Editing a nanobody against a Marinobacter antitoxin

The target is the antitoxin Xre/MbcA/ParS-like toxin-binding domain-containing protein from Marinobacter.

Target sequence: MDSDQKAKELFEDALKNLFDGDEQLISRWLETPVPALAGESPQTLMGTPTGCEVLERYIKKLKYGDYS

Starting nanobody, numbered sequentially along the chain: QVQLQESGGGLVQAGGSLRLSCAASGRTFSIKAMGWYRQAPGKEREFVATILIPGLPFYADSVKGRFTISRDNAKNTVYLQMNSLKPEDTAVYYCAADERVSSETITDADRVDYWGQGTQVTVSS

Predicted starting complex, target first:
Amino acid sequence: MDSDQKAKELFEDALKNLFDGDEQLISRWLETPVPALAGESPQTLMGTPTGCEVLERYIKKLKYGDYS
Amino acid sequence: QVQLQESGGGLVQAGGSLRLSCAASGRTFSIKAMGWYRQAPGKEREFVATILIPGLPFYADSVKGRFTISRDNAKNTVYLQMNSLKPEDTAVYYCAADERVSSETITDADRVDYWGQGTQVTVSS
């Protein structure tokens, strides 16, 4: 498993945790513009490498908070 | 375990605006949604708005387009911006927090884990 696939699996696990595994909520969130993501939807961000990095950083912040 | 503190209520004329705030403290890492319910005299407590921590909002039909819920990610604080207020918006507004979420019960008051003390909003005609 390369690093890109491992990162994708970690992201998907984080989403399941944040939404208690409710696939309808996850699907709806992926389509929803999020103000903290400059008004972009998560699925739009997933379409580019730069957007994926933004989304990963956002999810880490939600899950772990800020590190010094 | 989680404490919710509302602020921002008050008296306002019809057509006016108010902004409610709710700060969560305590064991807040377990919270997955925060939102607002309201109760007018003689009525049942009703759903107003909620936002899931990743940024997915839900609104009651009666407030759509007039109210906006938002969250400050760094502060565990949610806001309810209430515009174009009407006398029928008069109620005690309660902050609510949920440790679990489901698409089938997202608006269900019986699934709320923590309530605030409430803040009065009065809209005069």
């Amino acid at each position: 498993m390369d690093s890109d696939q491992k990162a994708k699996e970690l992201f998907e696990d984080a989403l399941k945790n944040l939404f208690d595994g409710d696939e309808q909520l996850i699907s709806r969130w992926l389509e929803t513009p999020v103000p903290a993501l400059a008004g972009e939807s998560p699925q739009t961000l997933m379409g580019t490498p730069t957007g994926c990095e933004v989304l990963e950083r956002y999810i880490k912040k939600l899950k772990y908070g800020d590190y010094s | 375990q989680v404490q919710l503190q509302e602020s921002g209520g008050g008296l306002v004329q019809a057509g006016g605006s108010l902004r409610l705030s709710c700060a969560a403290s305590g064991r807040t890492f377990s919270i997955k949604a925060m939102g607002w319910y309201r109760q007018a005299p003689g009525k049942e407590r009703e759903f107003v708005a909620t936002i899931l921590i990743p940024g997915l909002p839900f609104y009651a039909d009666s407030v759509k387009g007039r109210f906006t819920i938002s969250r400050d990610n760094a502060k565990n604080t949610v806001y309810l911006q209430m515009n174009s207020l009407k006398p029928e918006d008069t109620a005690v507004y309660y902050c609510a927090a949920d440790e679990r979420v489901s698409s089938e019960t997202i608006t269900d008051a019986d699934r709320v884990d923590y309530w605030g003390q409430g803040t009065q909003v009065t809209v005069s005609s």

All structures and binding effects here are model predictions, so experiments could show something different.

The first mutant is K32R/P54I/E99G, and predicted affinity falls sharply. In the starting nanobody, Lys32 in CDR1 forms a salt bridge with target Asp20 and hydrogen bonds to the Asn17 backbone. Pro54 in CDR2 nestles against target Leu18, Phe19, Trp29 and Leu62, while its backbone hydrogen bonds to Trp29 and Tyr58. Glu99 in CDR3 only grazes Asp20. The mutant cannot be placed reliably on the target, and the loss cannot be assigned to any one edit. The starting sequence remains the working design.

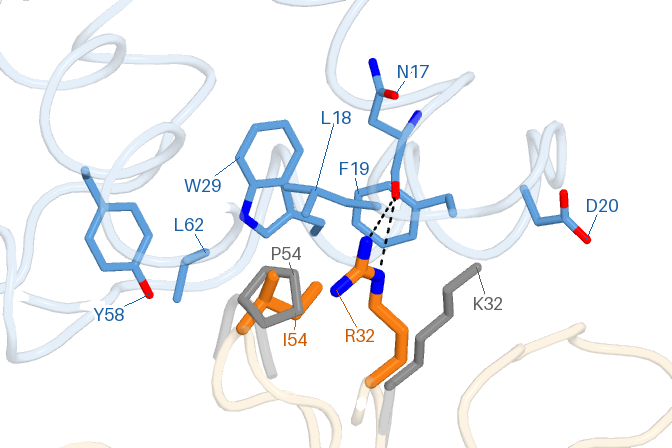
P54I and K32R, with old side chains in gray, new ones in orange, and target residues including Phe19, Asp20 and Trp29 in blue. Throughout, dashed lines are the polar contacts of just the one model drawn; the text counts only contacts that most of the models share.

With S102T, predicted affinity is much lower. Ser102 in CDR3 lightly touches target Asp22 and Leu25, yet adding a methyl group leaves no convincing bound structure. Those contacts hardly explain it, though a beta-branched residue might distort the loop.

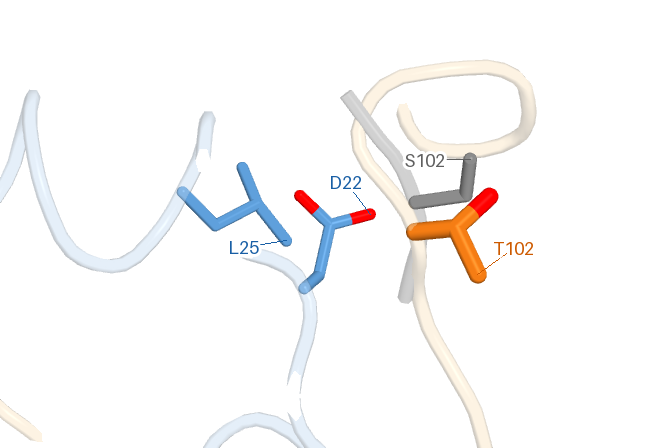
S102T beside target Asp22 and Leu25.

S103R is expected to hurt badly. Ser103 in CDR3 hydrogen bonds to target Asp22 through both backbone and side chain, bonds to Gln24, and rests against Gln24 and Leu25. With arginine, the binding mode becomes uncertain. A positive charge near aspartate looks attractive, but this spot probably suits a short hydroxyl side chain.

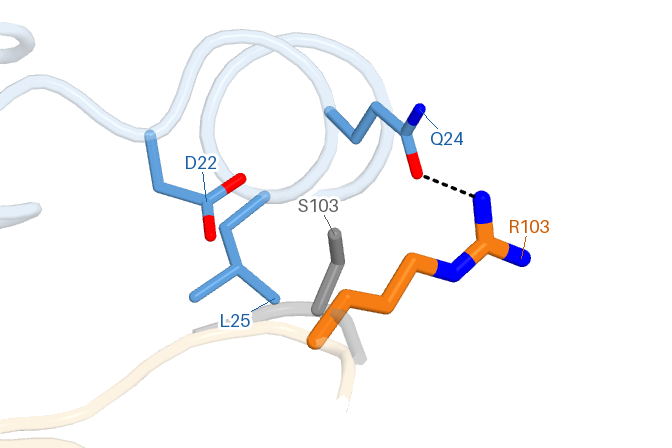
S103R with target Asp22, Gln24 and Leu25.

Next is L56F, for which predicted affinity falls. Leu56 in CDR2 lies against target Arg28, Trp29 and Thr32. Phenylalanine keeps Arg28 and Trp29 but loses Thr32, suggesting that a flat ring follows this surface less well than leucine does.

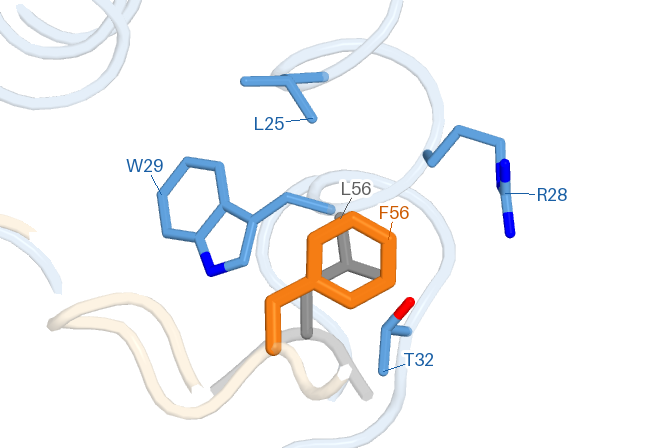
L56F with target Leu25, Arg28, Trp29 and Thr32.

R100K gives a lower predicted affinity than the working design. At this CDR3 position, arginine and lysine are both positive and both just brush target Asp20, so the contacts offer no clear reason.

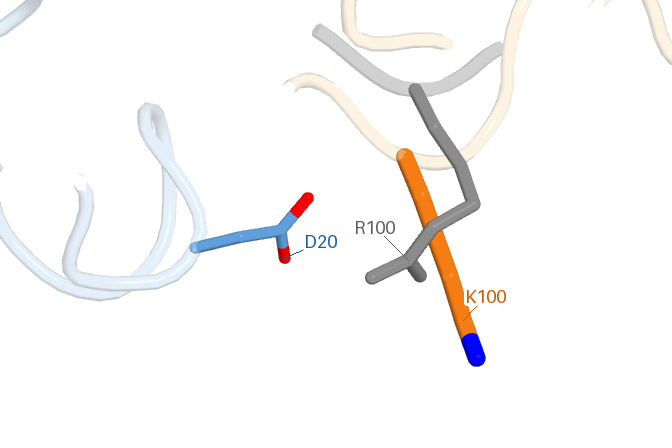
R100K near target Asp20.

For P54L/G55W/L56D, predicted affinity falls steeply, and no dependable complex emerges. The nanobody gives up the well-packed Pro54 and trades the hydrophobic Leu56 for a charge. It also gains bulk at Gly55, which skims target Trp29, Thr32, Val34 and Tyr58. Any of these could upset the fit of CDR2.

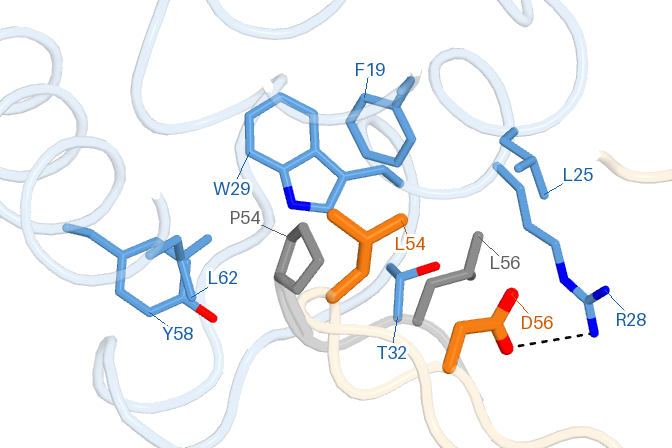
P54L and L56D among target Phe19, Arg28, Trp29 and Tyr58.

For F29S/I53R/F58L, predicted affinity rises. Nanobody position 29, in CDR1, has no stable target contact before or after. In CDR2, Arg53 keeps the isoleucine's light contact with target Tyr58 and Leu62 and also reaches Gly65. Nanobody Leu58 only grazes target Leu25 and Arg28, where phenylalanine sat more snugly. The arginine's reach may contribute, but the edits' effects cannot be separated. This mutant becomes the working design.

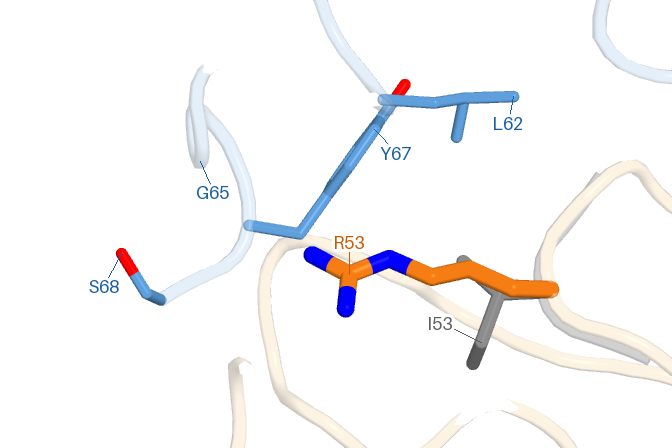
I53R near target Leu62, Gly65, Tyr67 and Ser68.

On that background, P54A/L58Y/V101A is expected to hurt a great deal, and its placement on the target is uncertain. The alanines shrink both Pro54 and CDR3's Val101, which sits against target Phe19, Asp20 and Leu25, while tyrosine enlarges the loosely contacting Leu58. Lost packing around target Phe19 is a plausible cause, though no edit is isolated here.

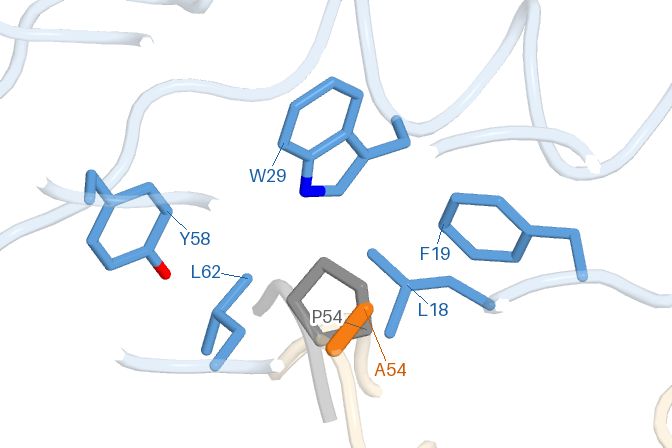
P54A with target Leu18, Phe19, Trp29, Tyr58 and Leu62.

L56G leaves predicted affinity far lower. In the working design, Leu56 covers target Leu25, Arg28, Trp29 and Thr32, and with glycine there is no well-defined complex. Glycine removes that hydrophobic cover and may loosen the loop. Together with L56F, this suggests a preference for a medium-sized aliphatic side chain.

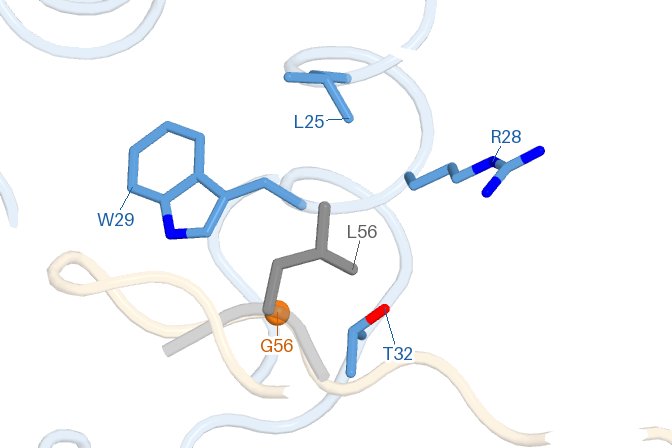
L56G beside target Leu25, Arg28, Trp29 and Thr32.

After D98N, predicted affinity is about the same. Neither residue at this CDR3 position makes lasting contact with the target. Nearby, nanobody Arg100 gains a salt bridge to target Asp20, a reminder that an extra modelled interaction need not bring a net benefit. The edit is not kept.

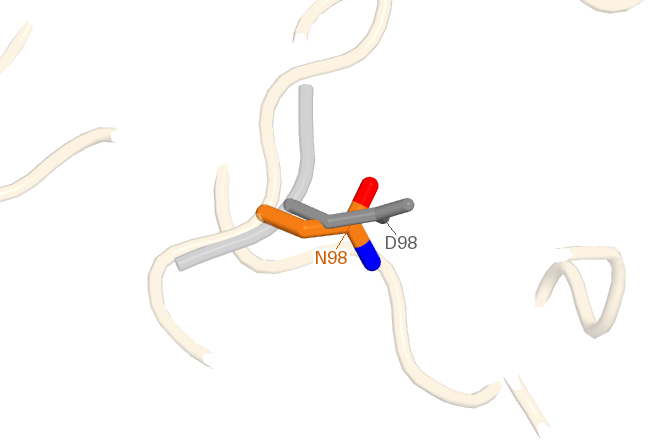
D98N, with no target residue close enough to be drawn.

S29G leaves predicted affinity essentially unchanged. Neither serine nor glycine steadily engages the target from this CDR1 position, which may be why the swap is tolerated. The working design keeps Ser29.

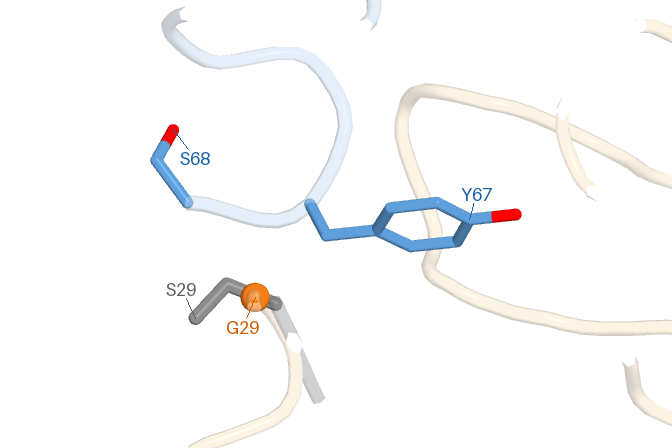
S29G with target Tyr67 and Ser68.

With R100F, predicted affinity falls a long way. Arg100 has only glancing contact with target Asp20, but the phenylalanine mutant finds no reliable binding position. Since lysine costs less, positive charge near this acidic residue may matter, along with something particular to arginine's shape or hydrogen bonding.

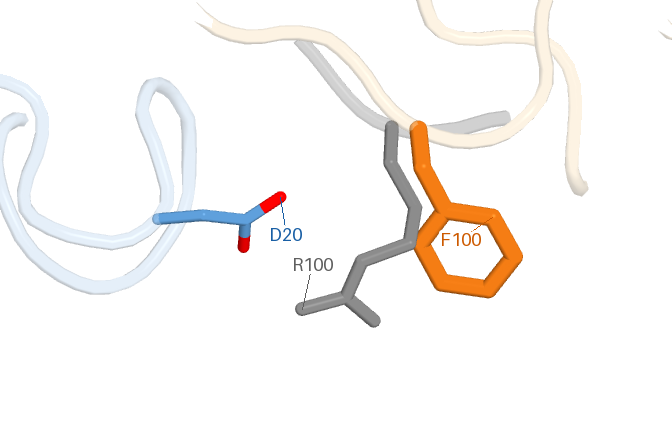
R100F near target Asp20.

L52P/L56F/P57A is expected to hurt severely, and the resulting complex is too uncertain to read. In CDR2, Leu52 normally presses against target Phe19 and Leu25, and Pro57 brushes target Thr32. Adding one proline and removing another could reshape the loop. L56F was also unfavorable alone in the starting sequence, so the blame may be shared.

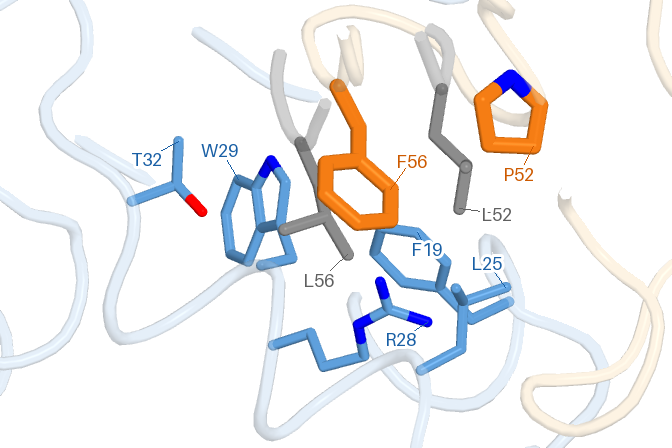
L56F and L52P with target Phe19, Leu25, Arg28 and Trp29.

R53Y makes predicted affinity much lower. Tyrosine settles against target Leu62, whereas arginine lightly touches target Tyr58, Leu62 and Gly65. Elsewhere, however, nanobody Lys32 loses its packing against Asp20, and Val101 loses both its Phe19 contact and its backbone hydrogen bond to Asp20. Accommodating the ring may shift the nanobody, so that a closer local fit comes at the expense of the other loops.

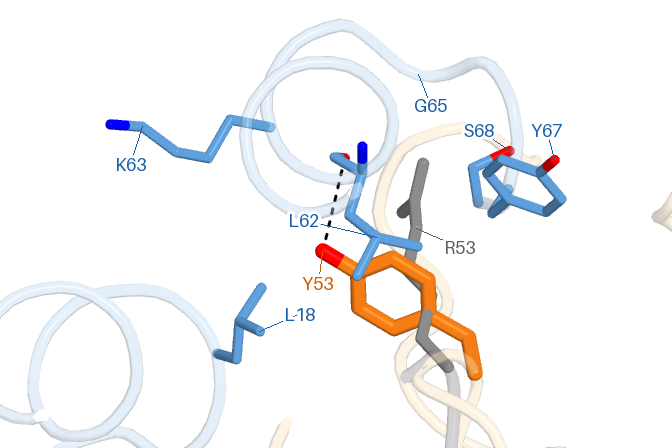
R53Y among target Leu62, Lys63, Gly65 and Tyr67.

For S29T, predicted affinity holds roughly level. Threonine just reaches target Gly65, where serine has no steady contact, but the edit is not carried forward. Serine, glycine and threonine appear interchangeable at this nanobody position.

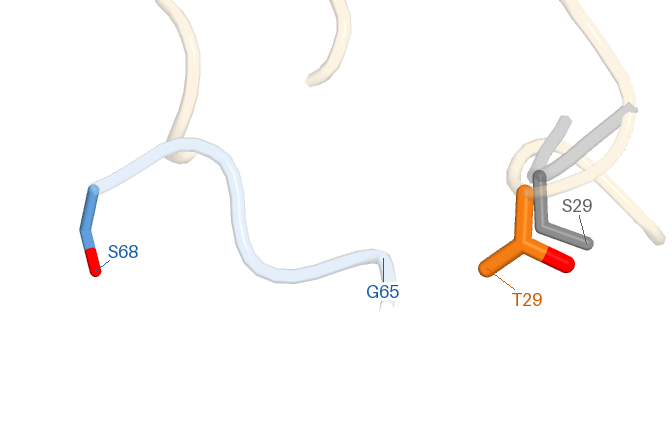
S29T near target Gly65 and Ser68.

K32Y brings a large fall in predicted affinity, with no trustworthy bound arrangement. Tyrosine cannot replace the lysine's salt bridge to target Asp20, and its ring may be poorly placed to bond to the Asn17 backbone. The earlier mutant containing K32R kept the charge, but its other edits prevent a clean comparison.

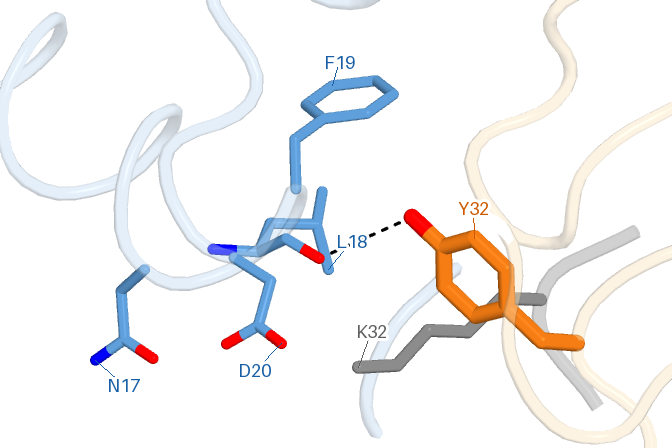
K32Y with target Asn17, Leu18, Phe19 and Asp20.

With R111Y, predicted affinity is higher. This CDR3 position has no persistent target contact as either arginine or tyrosine, so the contacts do not explain the gain. An indirect effect on loop shape is possible. The edit joins the working design.

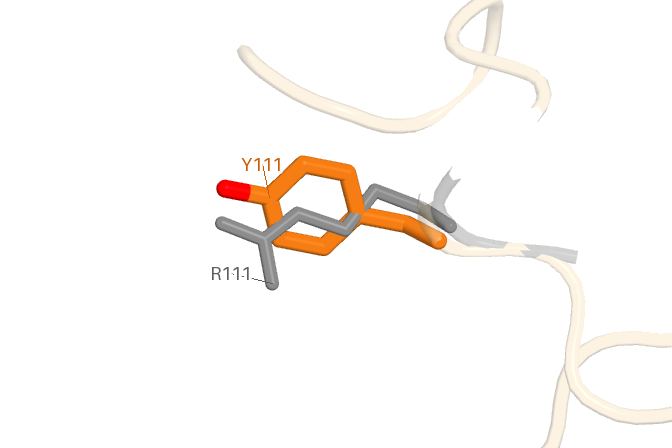
R111Y, with no target residue near enough to show.

V101A on its own is expected to hurt greatly. Alanine retains the contact with target Phe19 and the backbone hydrogen bond to Asp20, but no longer reaches Leu25. Valine's extra methyl groups probably matter because they let it span Phe19 and Leu25. The working design keeps Val101.

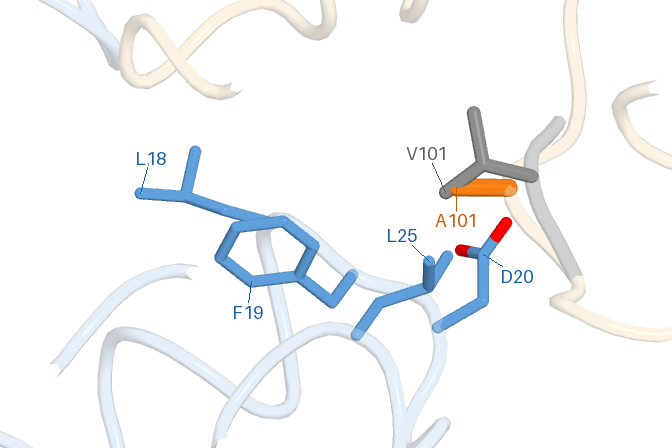
V101A with target Leu18, Phe19, Asp20 and Leu25.

The best design overall is F29S/I53R/F58L/R111Y. Its predicted affinity is much higher than that of the starting nanobody, and its interface is modelled with confidence.

Final sequence: QVQLQESGGGLVQAGGSLRLSCAASGRTSSIKAMGWYRQAPGKEREFVATILRPGLPLYADSVKGRFTISRDNAKNTVYLQMNSLKPEDTAVYYCAADERVSSETITDADYVDYWGQGTQVTVSS

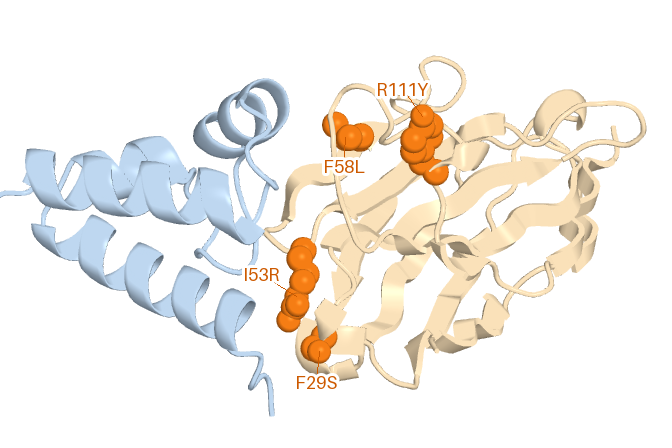
The final complex, with the target in pale blue, the nanobody in pale orange, and the side chains changed by F29S/I53R/F58L/R111Y as orange spheres.

Against this target, the predictions favor closely fitted, nonaromatic hydrophobic side chains over the patch formed by Leu18, Phe19, Leu25, Trp29 and Leu62. The nanobody supplies these through Leu52, Pro54, Leu56 and Val101. Single edits support leucine at 56 and valine at 101, while the case for Leu52 and Pro54 rests on their contacts and on combined edits.

Around that patch, the predictions favor specific polar partners: nanobody Lys32 for target Asp20, a small Ser103 for target Asp22, and Arg53, which hydrogen bonds to the target's Leu62 backbone in the final model. Nanobody Arg100, Ser102 and Tyr111 are also preferred despite little or no direct contact, whereas position 29 accepts several small residues.

The changes to avoid, by these predictions, are trimming Leu56 or Val101, enlarging Ser102 or Ser103, and putting aromatic rings at nanobody positions 32, 53, 56 or 100.